User: What surface does the binder cover on this target, the Hpt sensor signal transduction histidine kinase from Enterobacterales?

Target sequence: MMSQACEKIGPGQLRVNFNISNAMQEAVLQLIEEQLAQEEIAESPLGGNENAELHASGYYSLFVDTVPDDVKRLYTESAANDFAALAQTAHRLKGVFAMLNLVPGKQLCETLEHLIREKDASGIEKYISDIDAYVKSLL

Starting minibinder, 68 residues: SSEVREILKFLIEFLKENRSEFEKFRKEERIDELIRPFEEALKNGSEREVLKHIGVFLYLFDWMEENQ

The predicted pose of the binder on its target:
Amino acid sequence: MMSQACEKIGPGQLRVNFNISNAMQEAVLQLIEEQLAQEEIAESPLGGNENAELHASGYYSLFVDTVPDDVKRLYTESAANDFAALAQTAHRLKGVFAMLNLVPGKQLCETLEHLIREKDASGIEKYISDIDAYVKSLL
Amino acid sequence: SSEVREILKFLIEFLKENRSEFEKFRKEERIDELIRPFEEALKNGSEREVLKHIGVFLYLFDWMEENQ
């Protein structure tokens, strides 16, 4: 039987209706981010071999299939001056970098979020470029 | 700890029950390859590792909603 957590919203389209509230989702992510922030004081894992750690995590395929698309979205949203969408995409990227222990990427996204709140167009463009370069270094 | 593991177990079952829908959206991603690290974490992972995998699930779902 098809789960109530999945529903079709059109031909070839799928909406994932995950039955965890937005508040619970944020609470889980905040808990994980809090735990990762406590570990950031300790050090970068394994001397900065982030590509090898990404492969060892088992999430390399997920990273390659999703993160570059979110970076492309950052460029598109910045060019459109869509600051609300830009903030959402930056926040999502920050979350995945944090979950995968990719501290430089998390920190870049934190700065980008700040620049978006300030509507600093030149800063936004610079940091999207820096995030793009970081992601490409992990591919 | 028990609650966190039950959440990950639910998410794994969700992926298995909706295999065909997920595979339609991912050209090169096989659901079994995504499930494998989640099952390993559920079996042998610390609470921190289980929480990280839950976070990865939530990222994937959020990403799919934005890219449909």

Advisor: It covers a mostly helical surface, where the target's L31, I32, Y59, L62 and V96 offer hydrophobic packing and its D65, D69, D70, R73 and R92 offer charged partners. The binder's third helix makes most of the contacts. Both chains have a tyrosine at position 59.

Every structure here is modelled, and every effect on binding comes from a computed interface score rather than a measurement. Each step alters the template, the best design so far.

User: What do the binder substitutions L51Y and N67V do?

Advisor: They give a poorer predicted binder, so the start remains the template. In helix 3, L51 rests against target L31 and I32, and N67 hydrogen-bonds to target R73. Tyrosine may crowd the first site, and valine's side chain cannot hydrogen-bond, but the variant has no reliable pose to confirm either idea.

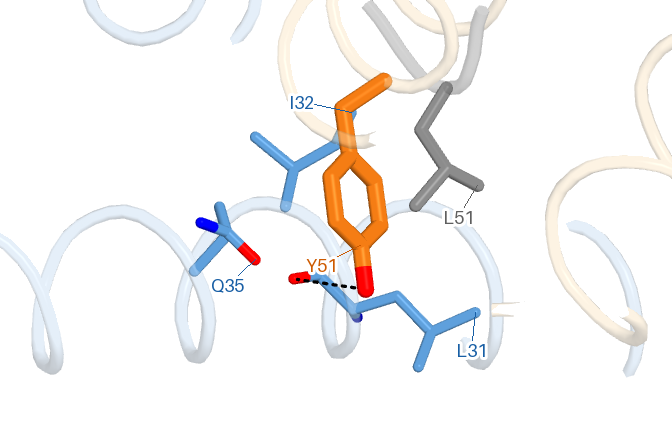
L51Y near target L31, I32 and Q35, with the old side chain gray, the new one orange and target residues blue. The close-ups each come from a single predicted structure, whose polar contacts are dashed; a bond that most other predictions lack is treated as absent in the text.

User: What about H53A?

Advisor: The modelled interface improves greatly, and this becomes the template. The helix 3 histidine packs against and hydrogen-bonds to target Y59, which alanine only grazes. Binder P37 now meets that ring, and binder K52 reaches target L100. Binder Y59 gains contact with target V67 but loses its hydrogen bond to target T66. Removing bulk may let the surfaces settle together, outweighing the lost bonds.

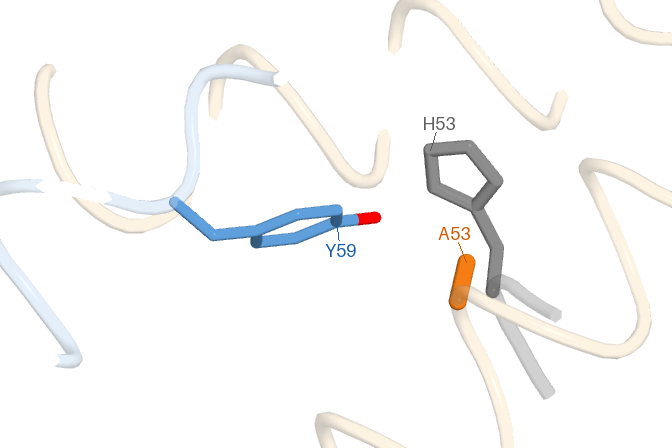
H53A beside target Y59.

User: And L11F, F38E and F61Q together?

Advisor: The variant is inferior by the score and is dropped. The pose shifts, and F11 in helix 1 finds target I20. E38 in helix 2 keeps the contact with target Y59 and adds a hydrogen bond. Q61 in helix 3 exchanges packing on target L14 and V16 for a bond to the V16 backbone. The new bonds may not repay the loss of two aromatic rings.

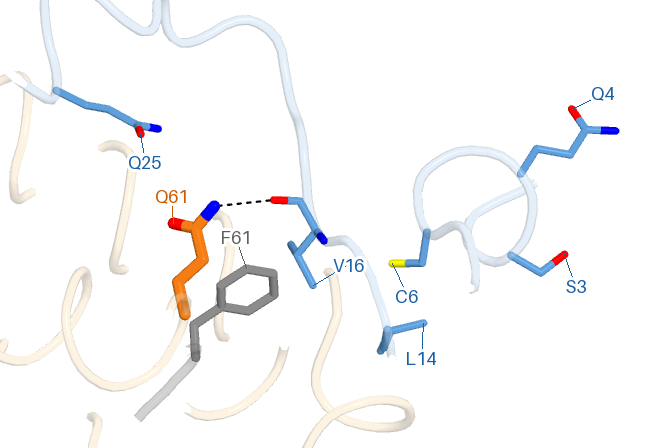
F61Q with target residues including L14 and V16.

User: How does R48Q with N67Y fare?

Advisor: It is predicted to weaken binding sharply, so the template stays. At opposite ends of helix 3, R48 only brushes target Q35, while N67 bonds to target R73. Disrupting that bond is a possible cause, but the variant cannot be placed with confidence.

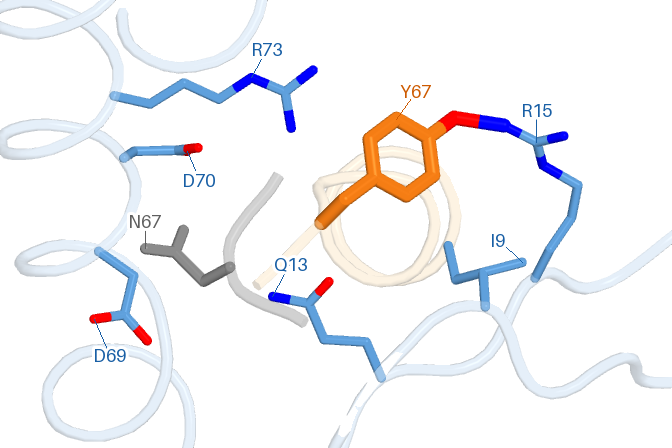
N67Y with target residues including D69, D70 and R73.

User: What follows from F10E and E21F?

Advisor: The score is essentially unchanged, and the template is kept. In helix 1, neither residue at position 10 holds a steady contact, and F21 gives up the packing of E21 on target G12 and L14. These positions seem to contribute little, although gains elsewhere, such as binder E33 bonding to target S61, may offset a loss.

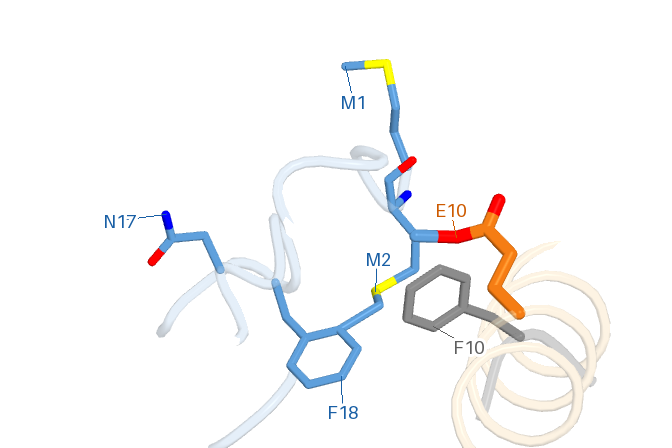
F10E with target M1, M2, N17 and F18.

User: What about E33N and V56A?

Advisor: The modelled interface deteriorates markedly, and both are discarded. Position 33 in helix 2 has no stable contact before or after. In helix 3, V56 packs against target Y59 and L62, whereas alanine meets target Y59 and M99 in a shifted pose. Binder Y59 also leaves target L62. Valine's bulk may help seat the helix, though this step does not isolate it.

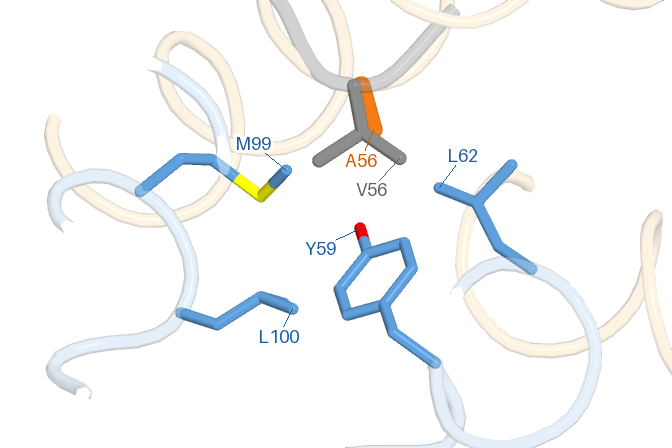
V56A among target Y59, L62, M99 and L100.

User: And F38E with G55Y?

Advisor: This is a poorer predicted binder and is not kept. E38 again hydrogen-bonds to target Y59. G55 in helix 3 scarcely reaches target M99, while tyrosine contacts target Q25, V28, G95 and M99. However, the pose moves, and binder L34 and V56 both lose target L62. The added ring may wedge existing packing apart.

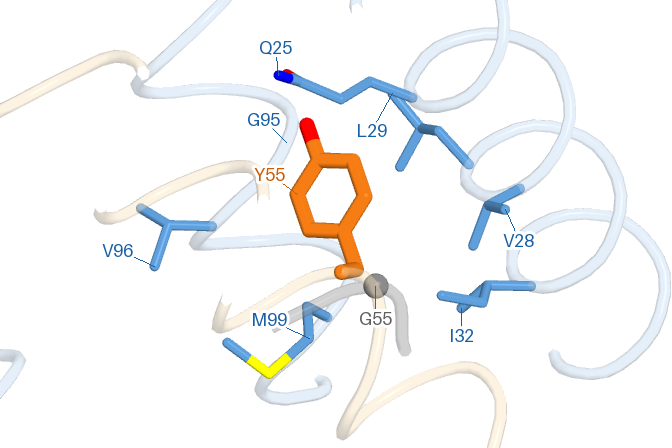
G55Y with target residues including Q25, V28, G95 and M99.

User: What happens with F10K, F38I and Y59I?

Advisor: The result is far inferior by the score, leaving the template in place. F10 has no steady partner, and F38 lies against target Y59. Binder Y59 nestles among target L62, T66, V67, R92 and V96 and hydrogen-bonds to target D70. Isoleucine lacks its reach and hydroxyl, a plausible cost, but no dependable pose emerges.

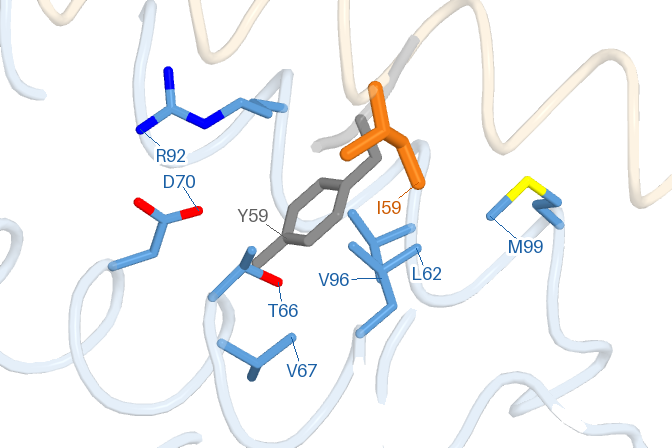
Binder Y59I with target residues including L62, T66, D70, R92 and V96.

User: What about R48Q with N67I?

Advisor: Predicted binding is much weaker, and the pair is dropped. Isoleucine cannot reproduce the side-chain bond from N67 to target R73, while R48 has only a glancing contact with target Q35 to lose. The pose is uncertain, so blaming position 67 remains an inference.

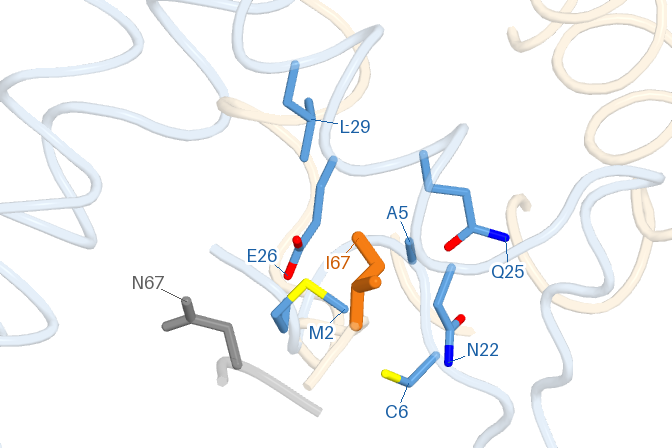
N67I, with the variant laid onto the template's pose and target residues including N22, Q25 and E26.

User: How do R48L and E66A fare?

Advisor: They make a better predicted binder, which becomes the template. Where arginine skims target Q35, L48 packs against both Q35 and I32, suggesting that a nonpolar side chain suits this patch. Near the end of helix 3, E66 has a backbone bond to target R73 and packs on target R92, while alanine only brushes them. Neither substitution can take the credit alone.

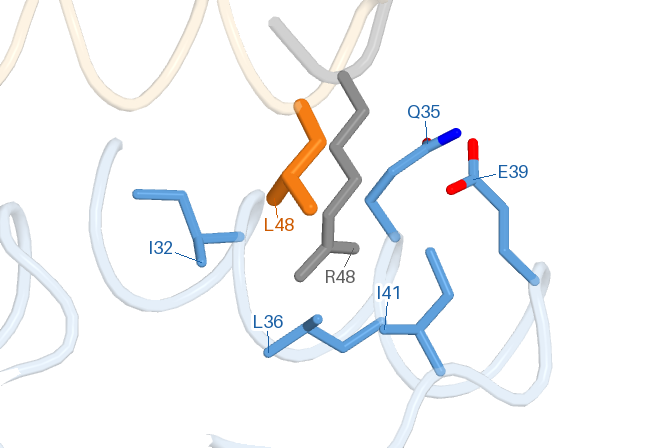
R48L with target I32, Q35, L36, E39 and I41.

User: And E29D with A66P?

Advisor: The modelled interface deteriorates severely, so neither is retained. Position 29 in helix 2 has no steady contact either way, and P66 loses alanine's light touch on target R73 and R92. The pose shifts, and binder W63 loses its bond to the target T66 backbone and its packing on target D69. Proline, lacking a backbone NH, may distort the helix end.

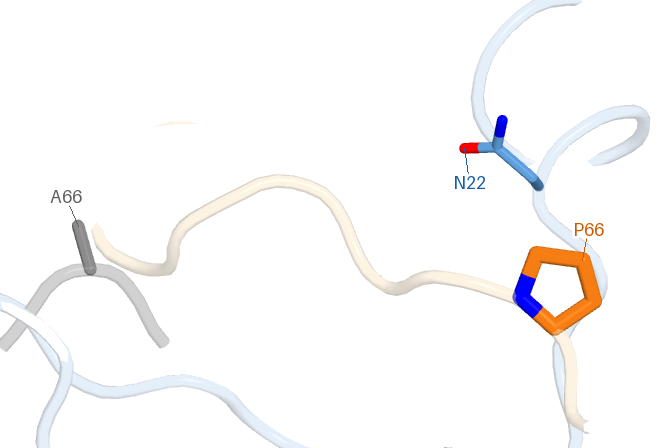
A66P, with the old binder laid onto the new pose and target N22 drawn.

User: What do E47A, Y59F and N67S do?

Advisor: They yield a far poorer predicted binder, and the template stands. E47 in helix 3 only grazes target Q35. Phenylalanine lacks the hydroxyl that bonds to target D70, and serine may be too short for target R73. Without a trustworthy pose, these explanations are tentative.

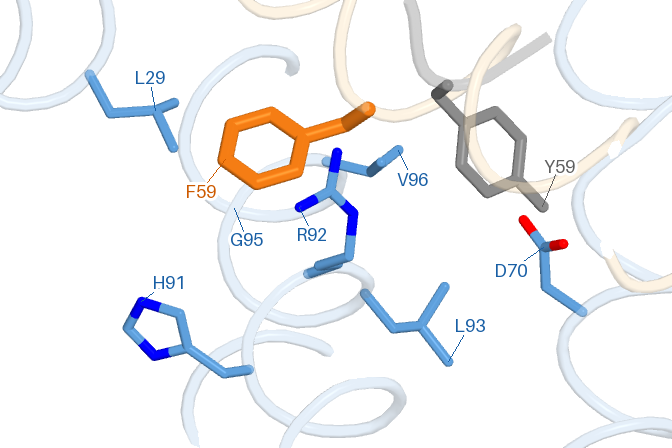
Binder Y59F with target residues including D70, R92 and V96.

User: What about binder Y59E alone?

Advisor: It is predicted to weaken binding greatly and is discarded. Of the tyrosine's broad packing, only the contact with target V96 survives. The bond to target D70 disappears, as does that between binder N67 and target R73. Glutamate probably underfills the site and brings negative charge too near target D70.

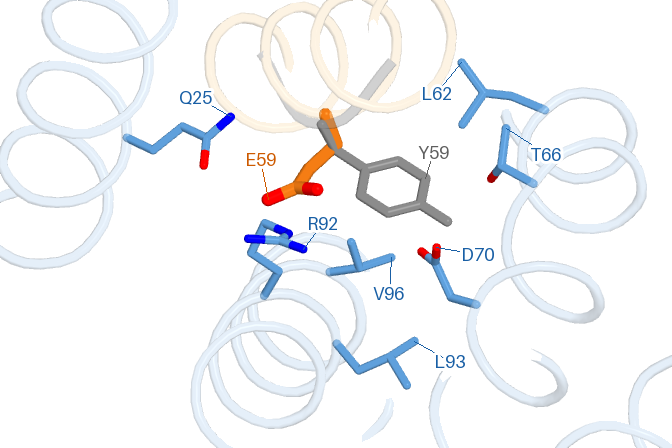
Binder Y59E with target residues including T66, D70, R92 and V96.

User: And I7L, P37T and W63Y?

Advisor: This variant is superior by the score and becomes the template. In helix 1, L7 loses isoleucine's contact with target M2. In helix 2, T37 keeps proline's packing on target G58 and Y59. In helix 3, Y63 retains contact with target T66 and D69, adds D70, and hydrogen-bonds to D69 instead of the T66 backbone. A hydroxyl plausibly suits this acidic patch, but the pose also shifts and the three effects cannot be separated.

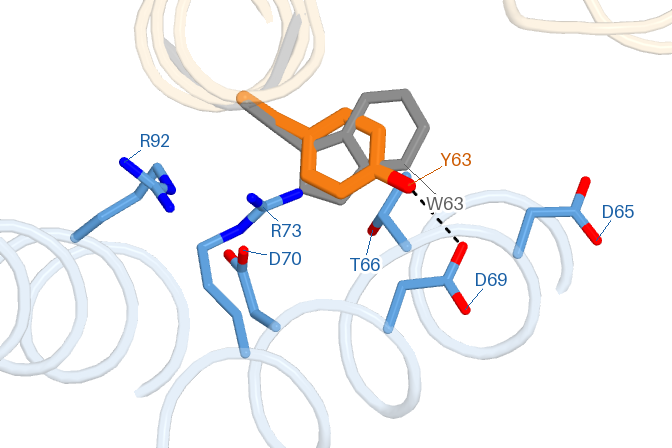
W63Y with target residues including T66, D69 and D70.

User: What comes of G55A, V56F and L58F?

Advisor: Predicted binding falls steeply, and the template is unchanged. Along helix 3, A55 meets target M99 more fully, F56 adds target V96, M99 and L100 to valine's contacts, and F58 keeps leucine's partners, target M24 and Q25. Yet binder L60 loses target L62, and binder D62 loses its salt bridge to target R92. Extra bulk may prop the helix away from those partners.

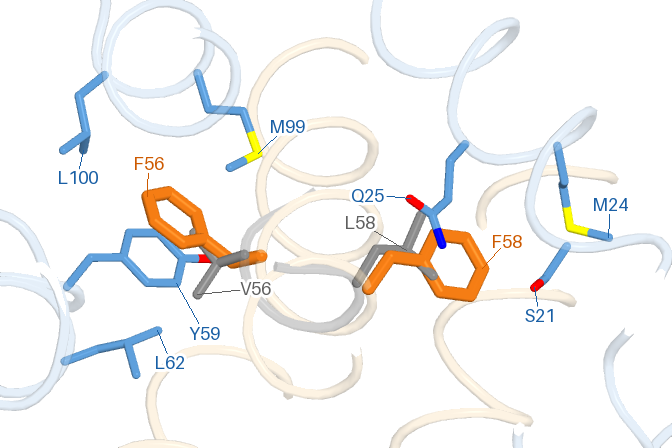
V56F and L58F with target residues including M24, Q25, Y59, L62 and M99.

User: How about V56T and L58Y?

Advisor: The modelled interface deteriorates, so they are not carried forward. T56 keeps target Y59 but loses target L62, while Y58 adds target S21 to M24 and Q25. Binder L34 and L60 also leave target L62, and binder Y59 loses its bond to target D70. Threonine's polarity or tyrosine's size could be responsible.

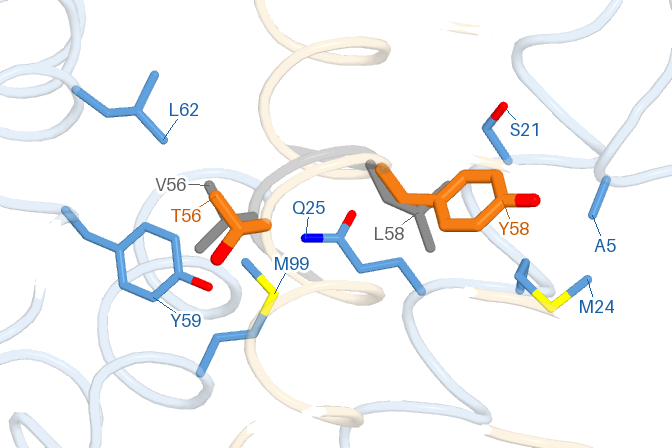
L58Y and V56T with target residues including S21, M24, Q25, Y59 and L62.

User: And E3F, F14V and Y63K?

Advisor: The combination is inferior by the score and is set aside. In helix 1, position 3 still has no steady contact, and V14 gains one with target L14. K63 replaces tyrosine's hydrogen bond with salt bridges to target D69 and D70, but lies close to target R92. Repulsion there, or the missing ring, may outweigh the new charge pairs.

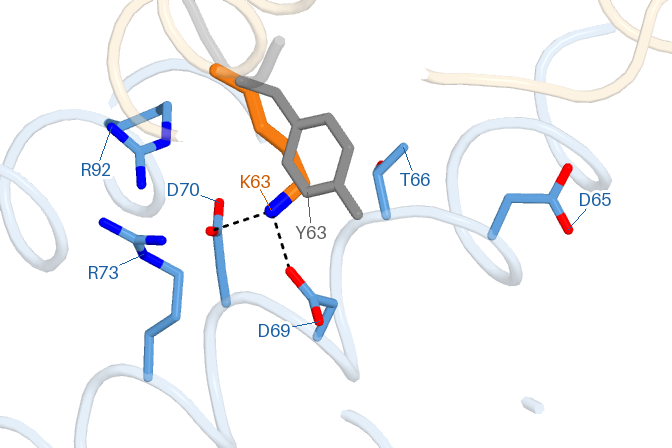
Y63K with target residues including D69, D70 and R92.

User: Which design is best overall?

Advisor: The one carrying I7L, P37T, R48L, H53A, W63Y and E66A. It is a far better predicted binder than the start, with a confidently modelled interface.

Final sequence: SSEVRELLKFLIEFLKENRSEFEKFRKEERIDELIRTFEEALKNGSELEVLKAIGVFLYLFDYMEANQ

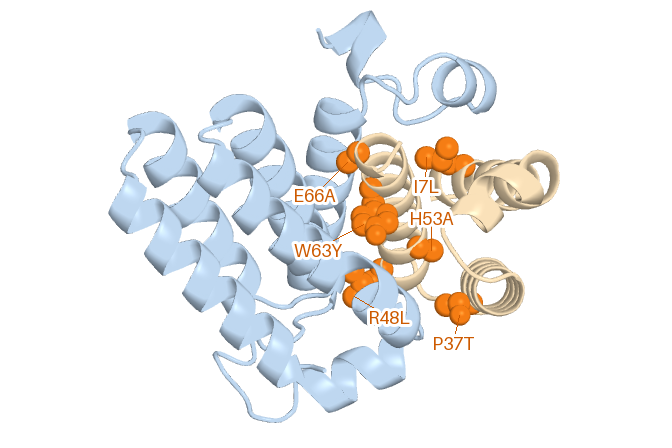
The whole final complex, with the target pale blue, the binder pale orange and side chains that differ from the start as orange spheres.

User: What does this target want from a binder?

Advisor: The predictions favor a closely seated third helix. The clearest evidence, from single substitutions, supports a small residue at binder position 53, beside target Y59, and tyrosine at binder position 59, packing among target L62, T66, R92 and V96 while bonding to D70.

Combined steps suggest leucines at binder positions 48 and 51 against target I32, glycine at 55, valine at 56 against target Y59 and L62, tyrosine at 63 for target D69, and asparagine at 67 for target R73. Binder L34 and F38 add hydrophobic cover for target Y59, while binder R26 and D62 form salt bridges with target D65 and R92, respectively.

The predictions disfavor glutamate at binder position 59 and, less certainly, extra bulk at 55, 56 and 58, lysine at 63 and proline at 66. They also tend to disfavor new contacts that come at the expense of packing around target L62.